# Designing a nanobody against a thioredoxin family protein

The target is a thioredoxin family protein from Succinivibrionaceae.

Target sequence: MSLAINSAADFEREVLGATGQVFAFFTAKWCPYCRIQVPRIEELASKLNFTLDMVDVDAAAGVDDRYDVQTIPSLLVFKEGKLCAREMVAYMQPHELEQWVQAQL

Starting nanobody, numbered sequentially: EVQLVESGGGLVQPGGSLRLSCAASGGAISDFYVGWFRQAPGKEREFVAAIDASNGVTAYADSVKGRFTISADNSKNTAYLQMNSLKPEDTAVYYCAKAQVKRVSDWGQGTLVTVSS

Computed backbone of the complex, before any changes:
Amino acid sequence: MSLAINSAADFEREVLGATGQVFAFFTAKWCPYCRIQVPRIEELASKLNFTLDMVDVDAAAGVDDRYDVQTIPSLLVFKEGKLCAREMVAYMQPHELEQWVQAQL
Amino acid sequence: EVQLVESGGGLVQPGGSLRLSCAASGGAISDFYVGWFRQAPGKEREFVAAIDASNGVTAYADSVKGRFTISADNSKNTAYLQMNSLKPEDTAVYYCAKAQVKRVSDWGQGTLVTVSS
């Protein structure tokens, strides 16, 4: 199940305040590679049953800077509110994206 | 720092076609994504299309997919938005903008497109 994060407050509550693991996908509506990778990561979230939060960098201003997210789309993995893994995923093939995600589970 | 100038807007009948241009100066369009956005009266500015001019990767809003085509000519430092099968709902001021990494900036002044009989 994916959740839209449209503010820093949403991020604090849904990503940092979550018990367990959260995959935070940093995206924007104008981002061509995001449009490619979103359906892929959403399919994986359903198939592998992990929590996926979609962080809109324009709406959730400042969250990307807080975590030094320089490139979108990027995938950041949190456990118990702490960042555990991160990767720029713009150019990943579907196989590579799935492998990286599985390694974090 | 990058200057973007839109052109090609005008009045067109429903079902008609129009091509918008976004001419860039102060930077090469191959160094950033070029995005088209639009704003209808009383509505928020919405995304239309974007292109990474360095490799031709594109993205479109669902409302224009199959009808609009974004392209870039790096030798002319210009991006284009080909708009086909135009509907009255496409009536808006169209803006191009620089999109790089994770920010949108350097908005153009806009070009008005009116789709009306």
């Amino acid at each position: 199940m994916s959740l839209a994060i449209n503010s820093a407050a949403d991020f604090e509550r849904e990503v940092l305040g979550a018990t367990g693991q959260v995959f935070a996908f940093f995206t924007a509506k104008w981002c061509p590679y995001c449009r490619i990778q979103v359906p892929r990561i959403e399919e994986l979230a359903s198939k592998l049953n992990f929590t996926l939060d979609m962080v809109d960098v324009d709406a959730a201003a400042g969250v990307d800077d807080r975590y030094d997210v320089q490139t979108i789309p990027s995938l950041l993995v949190f456990k118990e509110g702490k960042l555990c893994a991160r990767e720029m995923v713009a150019y990943m093939q579907p196989h590579e994206l799935e492998q990286w995600v599985q390694a974090q589970l | 720092e990058v200057q973007l100038v839109e052109s090609g807007g005008g009045l067109v009948q429903p079902g008609g076609s129009l091509r918008l241009s976004c001419a860039a100066s102060g930077g090469a369009i191959s160094d950033f994504y070029v995005g088209w956005f639009r704003q209808a009266p009383g509505k928020e500015r919405e995304f239309v299309a974007a292109i990474d001019a360095s490799n031709g990767v594109t993205a479109y809003a669902d409302s224009v997919k199959g009808r609009f085509t974004i392209s870039a000519d790096n030798s002319k430092n210009t991006a284009y938005l080909q708009m086909n099968s135009l509907k009255p709902e496409d009536t808006a001021v169209y803006y191009c903008a620089k999109a790089q990494v994770k920010r949108v900036s350097d908005w153009g002044q806009g070009t008005l497109v009116t789709v009306s009989s």

All structures and binding outcomes here are computed rather than measured.

## CDR3 and the target's loop at Gln70

Problem: The binder's Val101, in CDR3, rests against the target's Gln70 and Thr71. What follows from changing valine 101 to glycine?

Solution: The design is predicted to bind much more tightly and becomes the running best. Gly101 forms a backbone-to-backbone hydrogen bond with the target's Ile72. Removing the branched side chain probably lets CDR3 settle more comfortably against this loop.

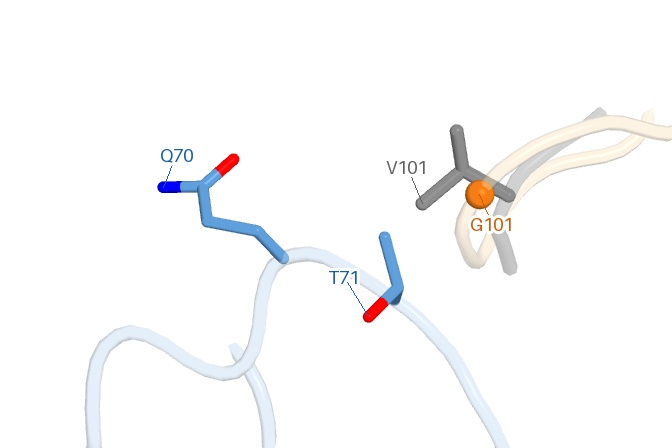
Valine 101 to glycine beside the target's Gln70 and Thr71, with the old side chain gray, the new one orange and target residues blue. These views use one predicted model apiece and draw its polar contacts as dashes; some don't hold up in repeat predictions, and the text doesn't count them.

## CDR1 and CDR2 around Trp30 and Pro32

Problem: In CDR2, the binder's Ala50 only grazes the target's Trp30 and Pro32. Does changing alanine 50 to glycine matter?

Solution: Binding is predicted to be weaker, so alanine stays. Glycine keeps just a faint contact with Pro32. The methyl group may fill a small gap or steady the binder's strand.

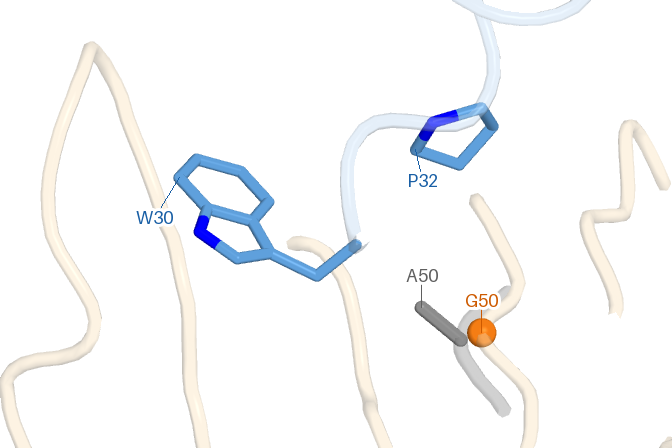
Alanine 50 to glycine, with the target's Trp30 and Pro32.

Problem: The binder's Tyr33, in CDR1, lies against the target's Trp30, Pro32 and its own Tyr33. How does tyrosine 33 to alanine fare?

Solution: This design is predicted to bind worse and is dropped. Alanine hardly reaches Pro32 and loses the other two partners. This cluster of target rings likely needs a broad side chain to cover it.

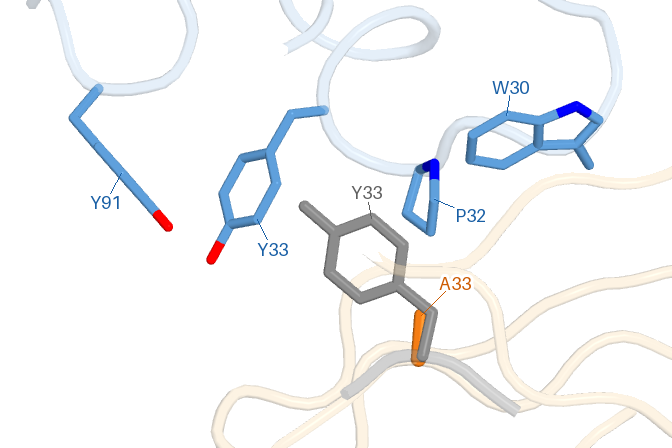
Tyrosine 33 to alanine, with the target's Trp30, Pro32, Tyr33 and Tyr91.

## CDR3 and the acidic pair

Problem: The binder's Lys102, in CDR3, forms salt bridges with the target's Asp64 and Asp65. It also lies along Asp64, Val69 and Gln70 and hydrogen-bonds to the Val69 backbone. What does lysine 102 to threonine do?

Solution: Much tighter binding is predicted, and threonine joins Gly101 in the running best. Thr102 hydrogen-bonds to Asp64 and nestles against Val69, Gln70 and Thr71. The lysine's salt bridges go, as do the backbone hydrogen bonds from the binder's Tyr60 to the target's Arg35 and from Gly101 to Ile72. A compact polar residue may fit well enough to outweigh those losses.

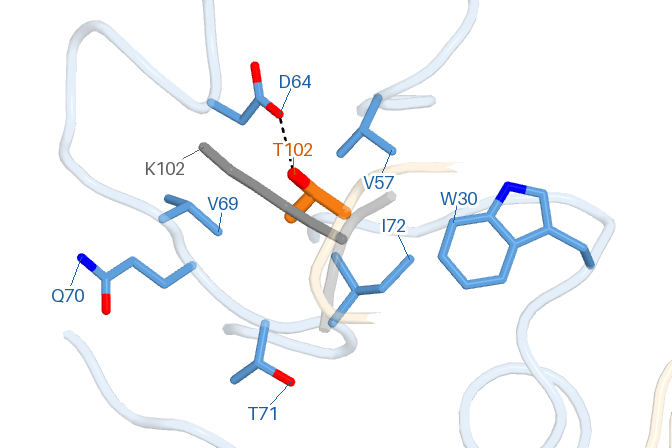
Lysine 102 to threonine, with target residues including Asp64, Val69, Gln70 and Thr71.

Problem: Next along CDR3, the binder's Arg103 forms salt bridges with the target's Asp64 and Asp65. What about arginine 103 to lysine?

Solution: The replacement is predicted to be harmless but no gain, so arginine remains. Lysine makes both salt bridges, which suggests that either positive side chain serves.

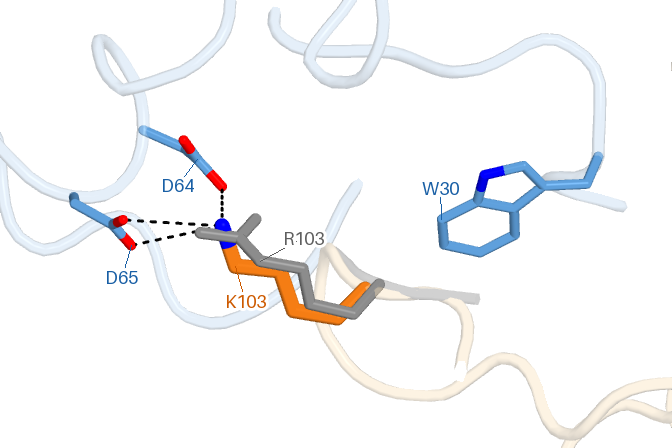
Arginine 103 to lysine, with the target's Trp30, Asp64 and Asp65.

## CDR2 beside Cys31

Problem: The binder's Ala59, in CDR2, lightly brushes the target's Lys29, Trp30, Cys31, Pro32 and Arg35. What comes of alanine 59 to valine?

Solution: The replacement is predicted to be helpful and enters the running best. Valine sits snugly against Trp30, Cys31, Pro32 and Arg35. Its two methyl groups probably fill space that alanine leaves open.

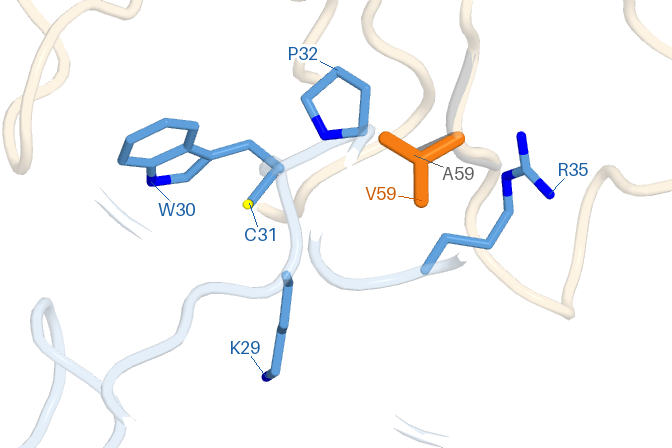
Alanine 59 to valine, with the target's Lys29, Trp30, Cys31, Pro32 and Arg35.

## CDR3 opposite Asp64

Problem: The binder's Thr102 hydrogen-bonds to the target's Asp64 and presses against Asp64, Val69, Gln70 and Thr71. How does threonine 102 to serine compare?

Solution: Serine is predicted to bind more weakly, and threonine is retained. Ser102 keeps the bond to Asp64 and adds hydrogen bonds to the Val69 and Gln70 backbones, while Gly101 regains its bond to Ile72. The close packing disappears, however, so threonine's methyl group seems to be worth more than the extra hydrogen bonds.

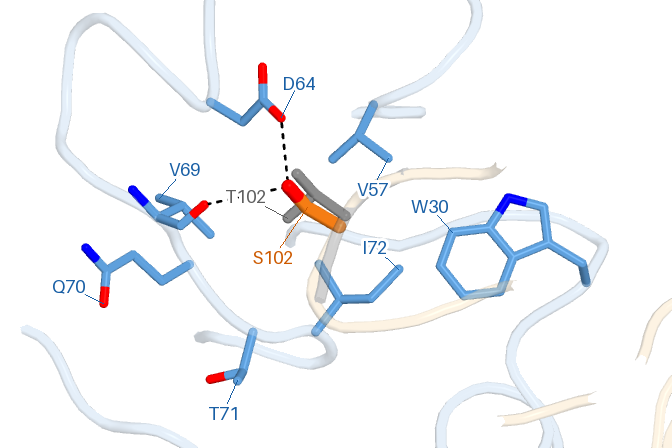
Threonine 102 to serine, with target residues including Asp64, Val69, Gln70 and Ile72.

Problem: The binder's Arg103 pairs with the target's Asp64 and Asp65. What happens with arginine 103 to tyrosine?

Solution: The design is predicted to bind worse, so it is set aside. Tyrosine loses both salt bridges and only skims the target's Trp30. Since lysine is tolerated here, positive charge is probably what counts.

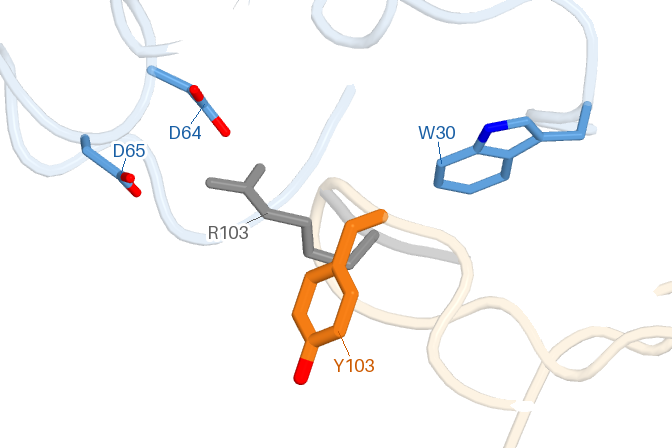
Arginine 103 to tyrosine, with the target's Trp30, Asp64 and Asp65.

## CDR2 at the target's Tyr33

Problem: The binder's Asn55, in CDR2, hydrogen-bonds to the target's Tyr33. What is the effect of asparagine 55 to leucine?

Solution: Predicted binding is about the same, and the running best keeps asparagine. Leucine cannot make the hydrogen bond and has only slight contact with that tyrosine. The bond apparently contributes little, perhaps because water can substitute for it.

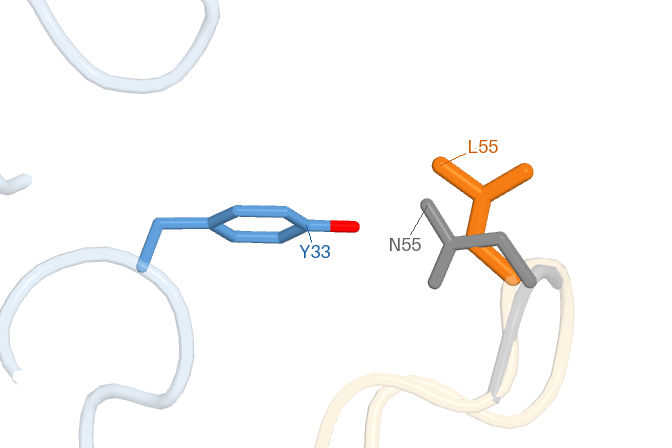
Asparagine 55 to leucine, with the target's Tyr33.

## CDR3 between Asp64 and Thr71

Problem: The binder's Thr102 offers a hydroxyl to the target's Asp64 while also contacting Val69, Gln70 and Thr71. Where does threonine 102 to proline lead?

Solution: Proline is predicted to be harmful and is not carried forward. It leans on the target's Val57, Asp64 and Gln70, but loses the hydrogen bond and the fit against Val69 and Thr71. Serine has a hydroxyl and proline has nonpolar bulk; threonine probably succeeds by combining both.

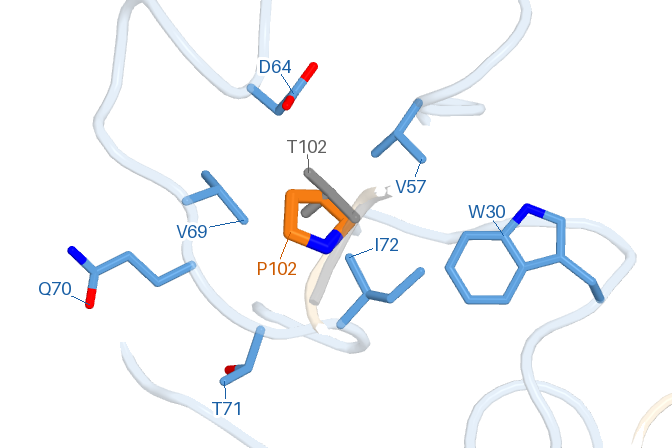
Threonine 102 to proline, with target residues including Val57, Asp64, Val69, Gln70 and Thr71.

## CDR2 facing Pro32

Problem: The binder's Val59 fits against the target's Trp30, Cys31, Pro32 and Arg35. What does valine 59 to leucine bring?

Solution: Binding is predicted to be much weaker, so valine stays. Leucine touches the same residues, but the binder's Ala50 loses the close contact with Trp30 that it has in the running best. The longer side chain may wedge the surfaces apart, in a space that alanine underfills and valine matches.

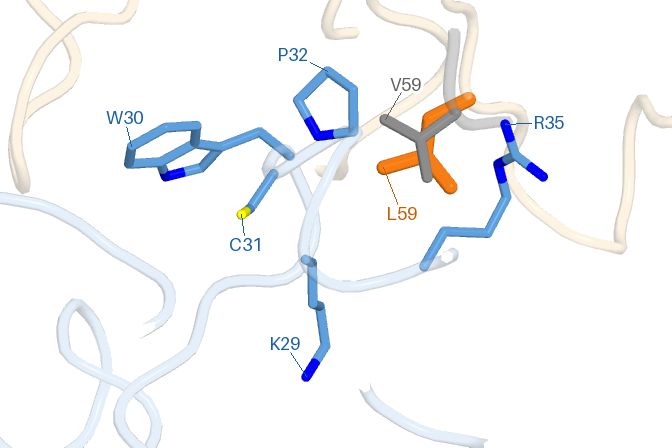
Valine 59 to leucine, with the target's Lys29, Trp30, Cys31, Pro32 and Arg35.

Problem: The binder's Ile51, in CDR2, makes only glancing contact with the target's Pro32. Does isoleucine 51 to glutamine alter anything?

Solution: The replacement is predicted to be neutral and is not adopted. Glutamine has the same marginal contact, so this side chain probably plays little part in the interface.

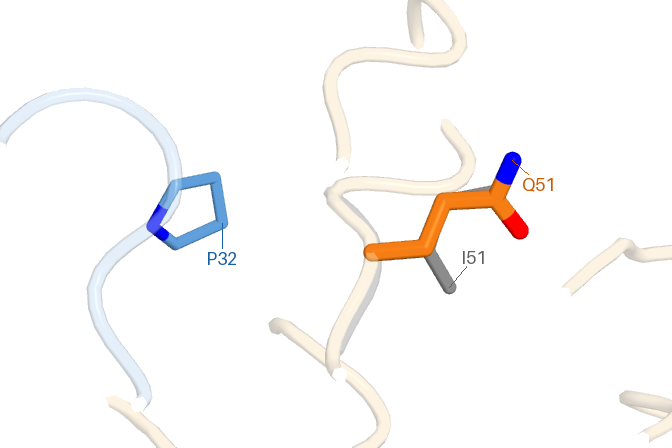
Isoleucine 51 to glutamine, with the target's Pro32.

## CDR3 near Trp30 and Gln70

Problem: The binder's Gly101 now only brushes the target's Trp30, Gln70, Thr71 and Ile72. What results from glycine 101 to arginine?

Solution: The design is predicted to bind about as well, and glycine is kept. Arginine makes the same light contacts, perhaps by pointing toward solvent. Size alone therefore seems not to be valine's difficulty at this position.

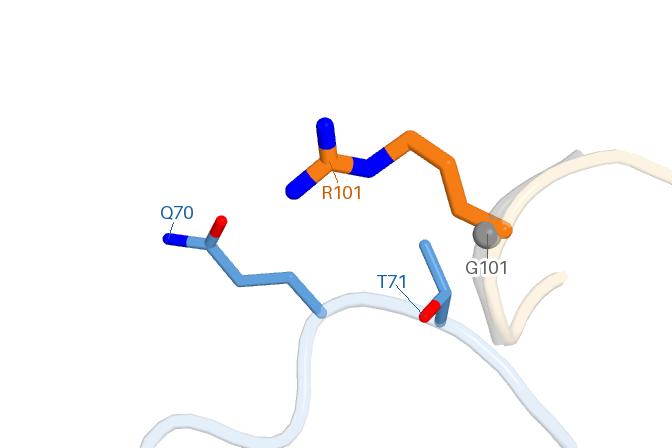
Glycine 101 to arginine, with the target's Gln70 and Thr71.

Problem: The binder's Val104, in CDR3, sits against the target's Trp30. How does valine 104 to threonine do?

Solution: Predicted binding hardly moves, leaving valine in place. Threonine has nearly the same shape and maintains the Trp30 contact, so shape may matter more here than a wholly nonpolar surface.

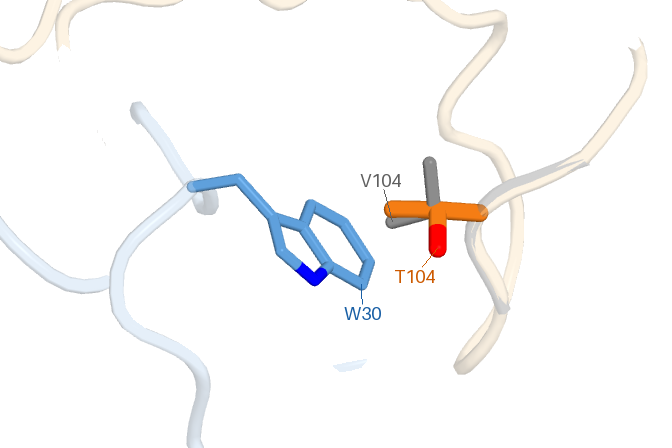
Valine 104 to threonine, with the target's Trp30.

## CDR2 over the helix at Pro32

Problem: The binder's Val57, in CDR2, covers the target's Pro32 and Tyr33. What follows from valine 57 to asparagine?

Solution: This design is predicted to bind more weakly and is discarded. Asparagine just grazes the target's Pro32, Tyr33 and Ile36. The binder's Tyr33 and Asp52 also lose their packing against the target's Tyr33, and Asp52 loses its hydrogen bond to it. Nonpolar valine probably helps hold that whole cluster together.

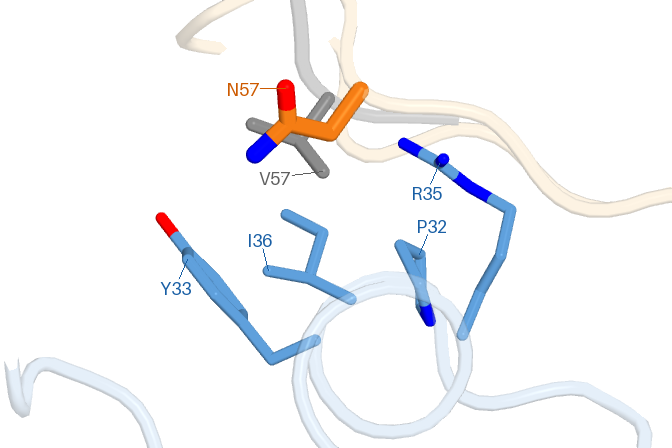
Valine 57 to asparagine, with the target's Pro32, Tyr33, Arg35 and Ile36.

## CDR3 beside Thr71

Problem: The binder's Gly101 lies in loose contact with the target's Trp30, Gln70, Thr71 and Ile72. What about glycine 101 to tyrosine?

Solution: No real change in binding is predicted, and glycine remains. Tyrosine touches the same residues just as lightly. Unlike arginine and tyrosine, valine branches right beside the backbone, which may explain its poorer showing. That inference is tentative, since valine is compared before the replacements at 102 and 59.

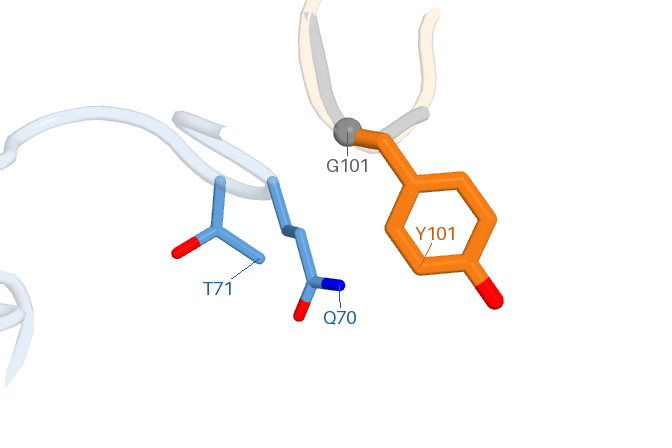
Glycine 101 to tyrosine, with the target's Gln70 and Thr71.

## CDR1 and the target's rings

Problem: The binder's Tyr33 spans the target's Trp30, Pro32 and Tyr33. What does tyrosine 33 to phenylalanine do?

Solution: The replacement is predicted to be harmless, without benefit, so tyrosine stays. Phenylalanine preserves all three contacts. Taken with the alanine design, this suggests that the ring matters and the hydroxyl is dispensable.

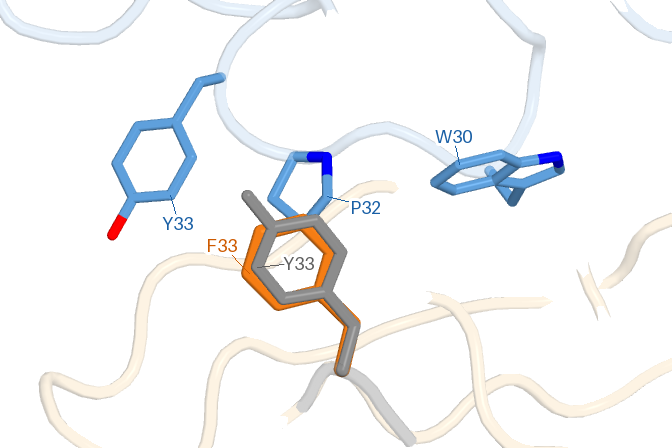
Tyrosine 33 to phenylalanine, with the target's Trp30, Pro32 and Tyr33.

## The whole interface

The best design overall carries valine 101 to glycine, lysine 102 to threonine and alanine 59 to valine. It is predicted to bind much more tightly than the start, with a confidently modelled interface.

Final sequence: EVQLVESGGGLVQPGGSLRLSCAASGGAISDFYVGWFRQAPGKEREFVAAIDASNGVTVYADSVKGRFTISADNSKNTAYLQMNSLKPEDTAVYYCAKAQGTRVSDWGQGTLVTVSS

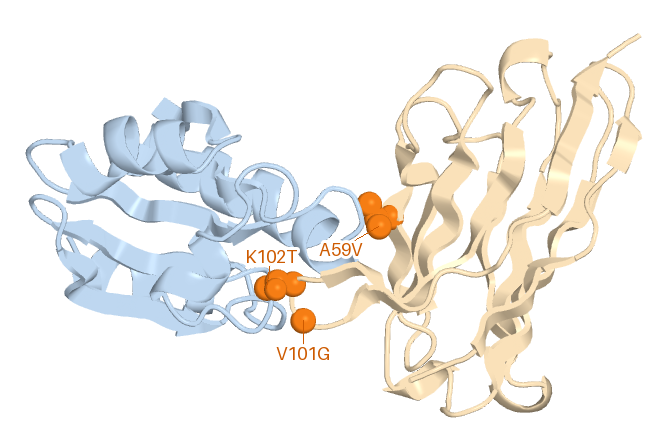
The final complex, with the target pale blue, the binder pale orange and the side chains that differ from the start as orange spheres.

Around the target's Trp30, Pro32 and Tyr33, the predictions favor closely fitted, largely nonpolar contacts. That means an aromatic ring at binder position 33, alanine over glycine at 50, and valine at 57 and 59. Valine or threonine serves at 104. The binder's Phe37, Phe47 and Ala99 also surround Trp30 in the model, though they are untested.

At the target's Asp64, Asp65 and the loop from Val69 to Ile72, the predictions favor threonine at binder position 102 and a positive charge at 103. Position 101 accepts glycine, arginine or tyrosine, and positions 51 and 55 tolerate the replacements tried.

The predictions argue against valine at 101, against lysine, serine or proline at 102, and against removing the ring at 33 or the charge at 103. They also disfavor polar asparagine at 57 and, strongly, the longer leucine at 59.